User: The target is an SprT-like domain-containing protein from Flavobacteriales.

Target sequence: MDQNIATYIPEAAQGQIHTLLNDKDLQITVKKDRKTRHGDYRKLKNGGHQITVNASLNPCRFLVTLLHEIAHYHAYQFYGNGIKPHGLEWKQMFQKVLVPGVSRDA

Starting nanobody, numbered sequentially along the chain: QVQLQESGGGLVQAGGSLRLSCAASGRTSSVSATGWFRQAPGKEREFVAAIELSLGFPYDADSVKGRFAISRDNAKNTVYLQMNSLKPEDTAVYYCAAAERKYNLRNEGEYDYWGQGTQVTVSS

Predicted structure:
């Protein structure tokens, strides 16, 4: 279930995040605060993907947490199964998502 | 149901540049990612670069990182591979491929549609 995640992030980032909401394979859900984690990425049984992020994070913290989980999504898309969750593959993707304008429009 | 047409290949001197294009037609809304693969004589086909089309997020093989750049123009259903600082070892037939599923995109087996290939030859 998608929520209006734009309200939880800095205004400058809303355009990039809005595009994620159109990805039919990815569900982004804002959760009431969990004590054990601020965000989560998992593969769903139906082949889809879910990212969750805690609602009470300040906007910058919310964005960084979201991008952390998006890096897992991209690592899966490129490397498939069998990589370490925070190994070199994830770190490379996280560095890429942190760079403004990583999208490669021609 | 998806047709891919490569263009932009040719002969170039080492250190030079080329830009390959991959134009998609047919049922293009089903395509979630586009990749480039290459095959040199006597070698197996290898991954070069890919781009997932929803976000425009690129992926590169280590052998071309910093020299090649993949990009997309969704309005034209076209993906480009800009190849700079070309070396003789980049000589190969370059194939465009499209995948409906965004999974394990470095693996050629995950791609559903393929172009005919375009020759790139880099002379010393």
């Amino acid at each position: 279930m998608d929520q209006n995640i734009a309200t939880y992030i800095p205004e400058a980032a809303q355009g990039q995040i809005h595009t994620l909401l159109n990805d039919k394979d990815l569900q982004i859900t804002v959760k009431k605060d969990r004590k054990t984690r601020h965000g989560d990425y998992r593969k769903l049984k139906n082949g889809g993907h879910q990212i969750t992020v805690n609602a009470s994070l300040n906007p910058c913290r919310f964005l960084v947490t979201l991008l952390h989980e998006i890096a897992h999504y991209h690592a899966y898309q490129f490397y498939g199964n069998g990589i370490k969750p925070h190994g070199l593959e994830w770190k490379q993707m996280f560095q890429k998502v942190l760079v403004p304008g990583v999208s490669r429009d021609a | 149901q998806v047709q891919l047409q490569e263009s932009g290949g040719g002969l170039v001197q080492a250190g030079g540049s080329l830009r390959l294009s991959c134009a998609a037609s047919g049922r293009t809304s089903s395509v979630s990612a586009t990749g480039w693969f290459r095959q040199a004589p006597g070698k197996e086909r290898e991954f070069v670069a890919a781009i997932e089309l929803s976000l425009g997020f690129p992926y590169d093989a280590d052998s071309v990182k910093g020299r090649f750049a993949i990009s997309r123009d969704n309005a034209k259903n076209t993906v480009y591979l800009q190849m700079n600082s070309l070396k003789p070892e980049d000589t190969a037939v370059y194939y465009c491929a499209a995948a409906e599923r965004k999974y394990n995109l470095r693996n050629e087996g995950e791609y559903d549609y393929w172009g005919q290939g375009t020759q790139v030859t880099v002379s010393s």

Advisor: Every structure and every effect on binding discussed here is computed, not measured.

User: Is the interaction with the target likely to be reinforced by Y103V in the binder?

Advisor: No, likely undermined. In CDR3, Y103 rests against target Y76, G80 and N81 and hydrogen-bonds to N81. Valine has neither the ring nor the hydroxyl, which probably explains the loss, though the variant cannot be placed reliably on the target. The starting nanobody remains the parent sequence.

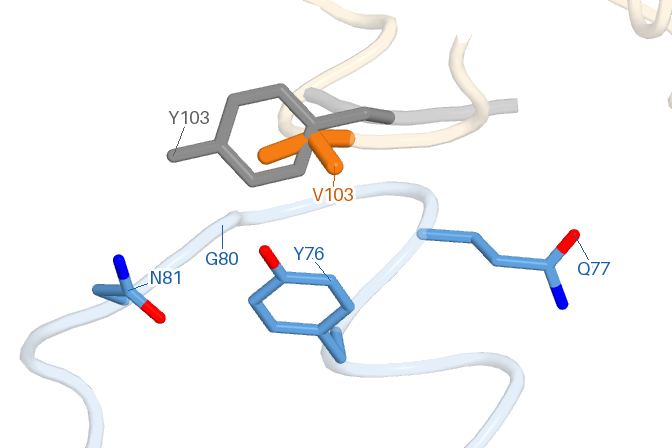
Y103V beside target Y76, G80 and N81, with the old side chain gray, the new one orange and target residues blue. Each close-up shows one of several predicted models, with close polar atoms joined by dashes; a bond that most other predictions lack is treated as absent in the text.

User: Does L55F+G56I+Y59L+K102R favour binding or disfavour it?

Advisor: It is predicted to disfavour it strongly. In CDR2, L55 touches target T19 and L20, G56 forms a backbone hydrogen bond with target R104, and Y59 hydrogen-bonds to target H74. In CDR3, K102 makes a salt bridge with target D23. The variant has no dependable model, and no single replacement can be blamed.

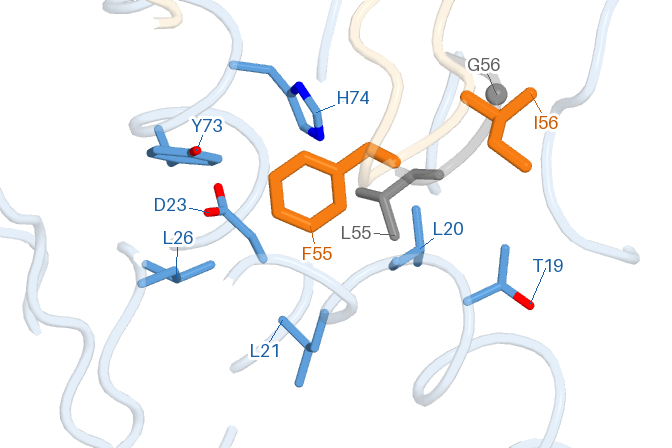
L55F and G56I near target T19, L20, D23 and H74.

User: Does S54T+Y103G bind more tightly than the parent sequence?

Advisor: No, it is expected to bind far less tightly. S54 in CDR2 only grazes target T19 and D23, while Y103G removes the side chain lying against target Y76, G80 and N81. That loss plausibly matters, but the new binding geometry is uncertain and S54T may contribute.

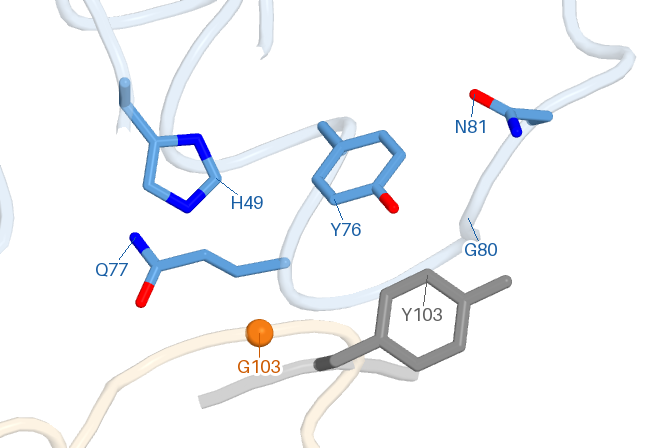
Y103G with target Y76, Q77, G80 and N81.

User: Is I51W+K102T+Y103L+L105M a stronger or weaker binder than the parent sequence?

Advisor: Much weaker, by prediction. I51 in CDR2 scarcely reaches target R104, but the three CDR3 residues engage target D23 and the region from Y76 to N81. Losing both a charge and an aromatic ring may loosen that loop's hold, although no trustworthy structure shows it.

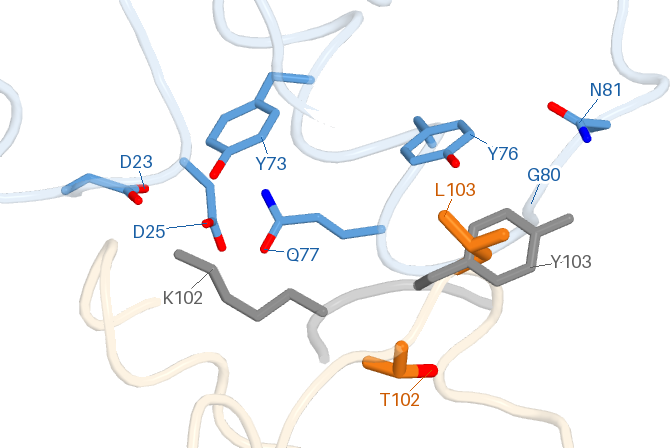
Y103L and K102T, overlaid on the earlier design's pose, near target D23, Y73, Y76 and N81.

User: As we decide what to keep, should E52L bind worse than the parent sequence?

Advisor: No, it is predicted to bind better. E52 in CDR2 hardly meets target Q77, whereas leucine packs against target F78, suggesting that a nonpolar side chain suits this aromatic patch better than a carboxylate. Binder F57 also gains contact with F78 as binder F47 loses it, and binder Y59 shifts its hydrogen bond from target H74 to Y79. E52L is carried forward.

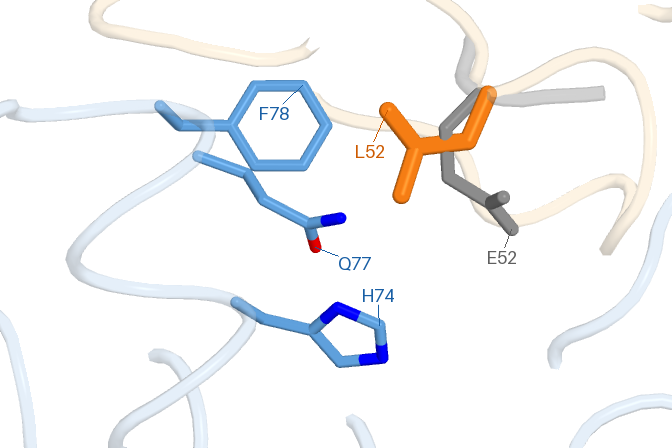
E52L with target H74, Q77 and F78.

User: Is L55T+D112E likely to reinforce the interaction?

Advisor: Yes, the prediction is that it does. Binder T55 keeps the backbone hydrogen bond to target S103 and the contact with L20, and trades target T19 for N22. A smaller, polar side chain may suit that partly polar site. Position 112 in CDR3 has no stable target contact either way, but its share cannot be separated out. Both replacements join the parent sequence.

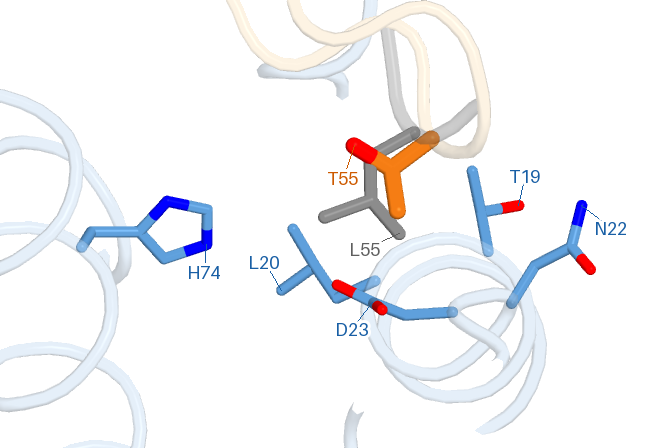
L55T among target T19, L20 and N22.

User: Does V31T+Y111F favour binding or disfavour it?

Advisor: It favours it, as modelled. Neither position 31 in CDR1 nor 111 in CDR3 holds a lasting contact with the target before or after, and binder L105 loses its packing against target F78, so the contacts do not explain the gain. Both replacements are kept.

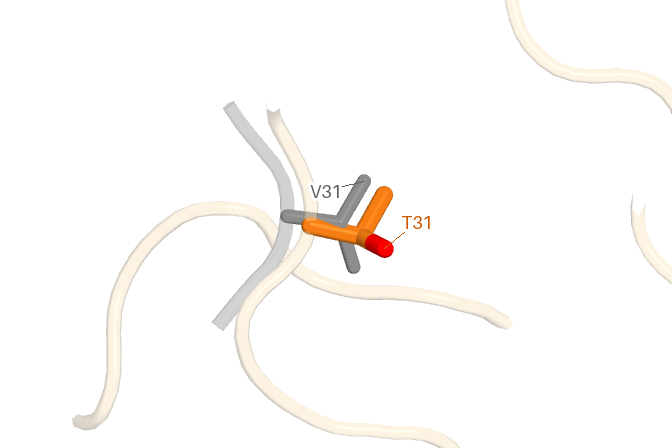
V31T, with no target residue close enough to draw.

User: Does E110R bind more tightly than the parent sequence?

Advisor: No, less tightly, according to the prediction. Neither glutamate nor arginine at this CDR3 position touches the target consistently, leaving the cost of the charge reversal unexplained. The parent sequence stays as it is.

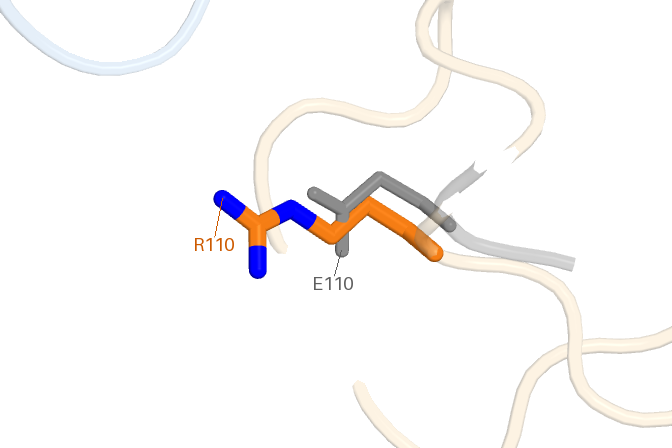
E110R, with no target residue near enough to appear.

User: Is T55L+G56Q+K102H+N104V a stronger or weaker binder?

Advisor: It is predicted to be far weaker. Binder K102 now forms salt bridges with target D23 and D25, and histidine loses both, engaging only target Q77. Binder L55 touches more of the target, but the backbone bonds from positions 55 and 56 to target S103 and R104 disappear. In CDR3, V104 loses the backbone bond with target Q77. The extra packing apparently cannot offset these polar losses.

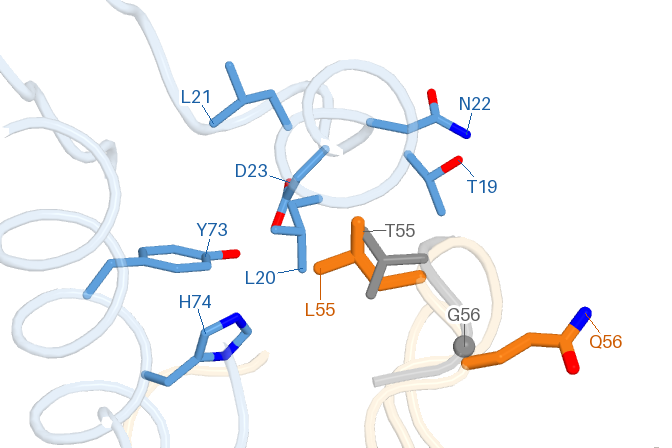
T55L and G56Q near target L20, N22, D23 and Y73.

User: Should N104A+L105F bind worse than the parent sequence?

Advisor: Yes, worse binding is expected. Both binder positions keep their backbone hydrogen bonds, and F105 adds packing against target Q77 and F78, but A104 gives up the contact with target G80. Either the shortened side chain or the bulky ring could be responsible.

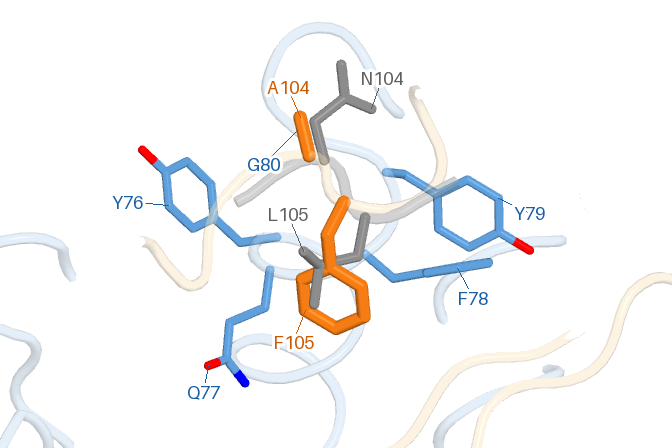
N104A and L105F beside target Q77, F78 and G80.

User: Is the interaction likely to be reinforced by G56N+L105K?

Advisor: No, it is predicted to be badly undermined. Binder N56 loses the backbone pairing with target R104 and merely brushes T19. Binder K105 lies against target F78 but no longer bonds to its backbone. The nanobody shifts, and its S54 lets go of target N22. Glycine may allow a backbone shape that other residues adopt less easily, though this design does not isolate that effect.

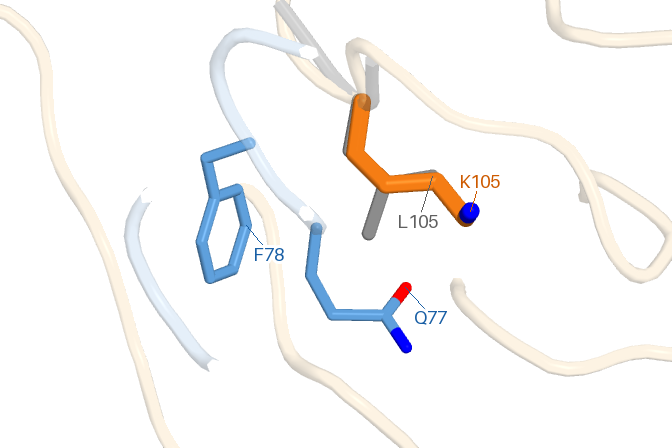
L105K with target Q77 and F78.

User: Does G56L+Y103F favour binding or disfavour it?

Advisor: It disfavours it in the computed comparison. Binder F103 preserves the ring's packing but, lacking the hydroxyl, loses the hydrogen bond to target N81. Binder L56 no longer pairs with target R104, and binder P58 and S71 lose contact with that arginine too. Both sites may contribute.

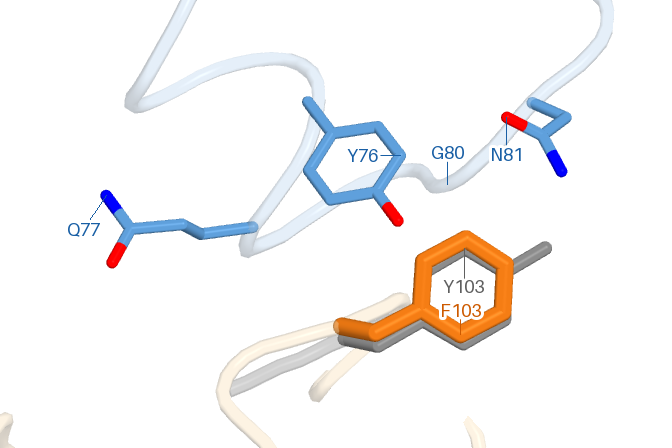
Y103F beside target Y76, G80 and N81.

User: Does L52Y+K102Q bind more tightly than the parent sequence?

Advisor: No, much less tightly, as modelled. Binder Y52 settles against target H74 and Q77, but neutral Q102 cannot form the salt bridges to target D23 and D25. Binder Y103, N104 and L105 also lose contacts. The missing charge is a plausible cause, though the larger residue at 52 may also disturb the fit.

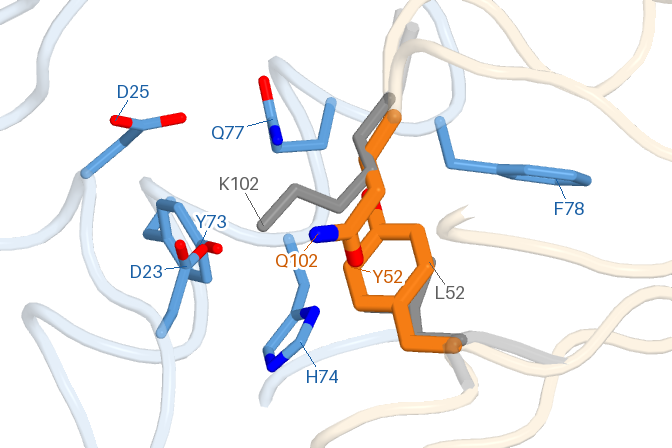
K102Q and L52Y with target D23, D25, H74 and Q77.

User: Is G56D+P58L+Y59F+L105F stronger or weaker than the parent sequence?

Advisor: Its predicted binding is far weaker. Binder D56 loses the backbone bond with target R104, and L58 loses proline's packing against target V102 and R104. Binder F59 lacks the hydrogen bond to target H74 that Y59 makes in the current parent. Binder F105 gains packing but drops its backbone bond with target F78. Together these suggest that CDR2 loosens from the target's C-terminal loop.

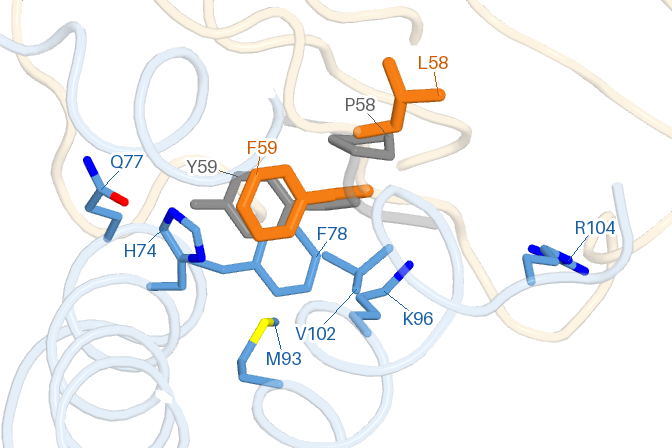
Y59F and P58L with target H74, F78, M93, V102 and R104.

User: Should Y59H+E100S+G109E+E110R bind worse than the parent sequence?

Advisor: No, it is expected to bind better. Binder H59 still packs against target F78 and M93, and exchanges the hydrogen bond to H74 for bonds to target Y79 and K96. A compact ring with two nitrogens may suit this mixed surface. The three CDR3 replacements make no persistent target contact, yet H59 cannot take sole credit. All four are carried forward, including E110R, which is unfavourable alone.

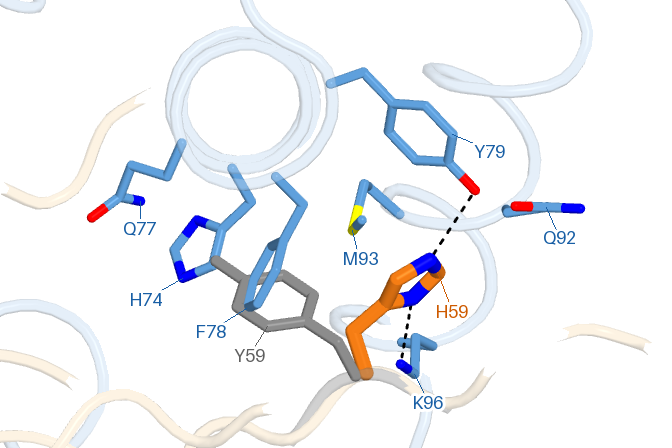
Y59H among target H74, F78, Y79, M93 and K96.

User: Is L52I+S54A+K102I+L105V likely to reinforce the interaction?

Advisor: No, the prediction has it severely undermined. The replacements remove the binder's S54 hydroxyl, which bonds to the backbone of target N22, and the K102 charge facing target D23 and D25. They also reshape two leucines that now touch target F78. Any of these could matter, as the variant's placement is unresolved.

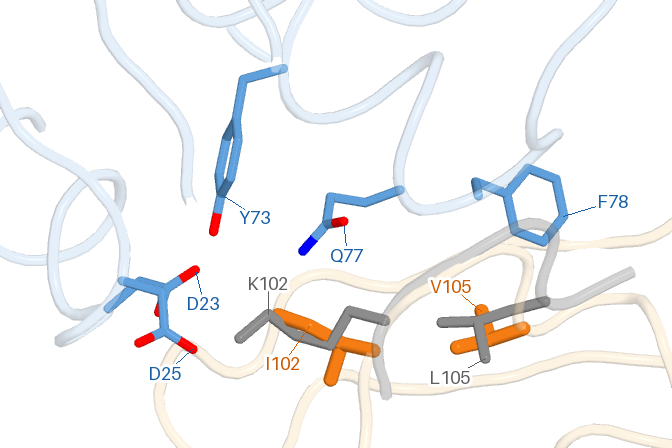
K102I and L105V near target D23, D25, Q77 and F78.

User: Which design is best overall, and what does this target want from a binder?

Advisor: The best carries V31T+E52L+L55T+Y59H+E100S+G109E+E110R+Y111F+D112E. It is predicted to bind far better than the starting nanobody, with a confidently modelled interface.

Its sequence is: QVQLQESGGGLVQAGGSLRLSCAASGRTSSTSATGWFRQAPGKEREFVAAILLSTGFPHDADSVKGRFAISRDNAKNTVYLQMNSLKPEDTAVYYCAAASRKYNLRNEERFEYWGQGTQVTVSS

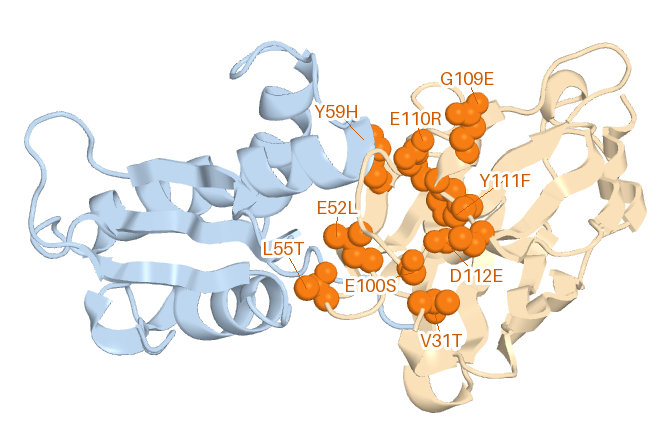
The final complex, with the target pale blue, the binder pale orange and side chains that differ from the start as orange spheres.

The predictions favour an interface carried by CDR2, CDR3 and part of the framework. In CDR2, nonpolar L52 and aromatic F57 cover target F78, with F57 also reaching target L20, M93 and V97. Small polar residues at binder 54 and 55 suit target N22, and a hydrogen-bonding ring at binder 59 suits target Y79 and K96. Binder G56 and P58, with framework S71, R72 and Y80, hold the target's loop from V102 to A106.

In CDR3, the predictions favour lysine at 102 for target D23 and D25, tyrosine at 103 for target Y76, G80 and N81, and N104, L105 and R106 for backbone bonds to the target's helix at Y76 to F78.

They argue against adding a side chain at binder 56, removing the charge at 102, or losing the tyrosine at 103, and every design that replaces L105 also fares worse. Among these interface positions, only 52 and 103 are tested by single replacements, so the other preferences are inferred from contacts and combined changes.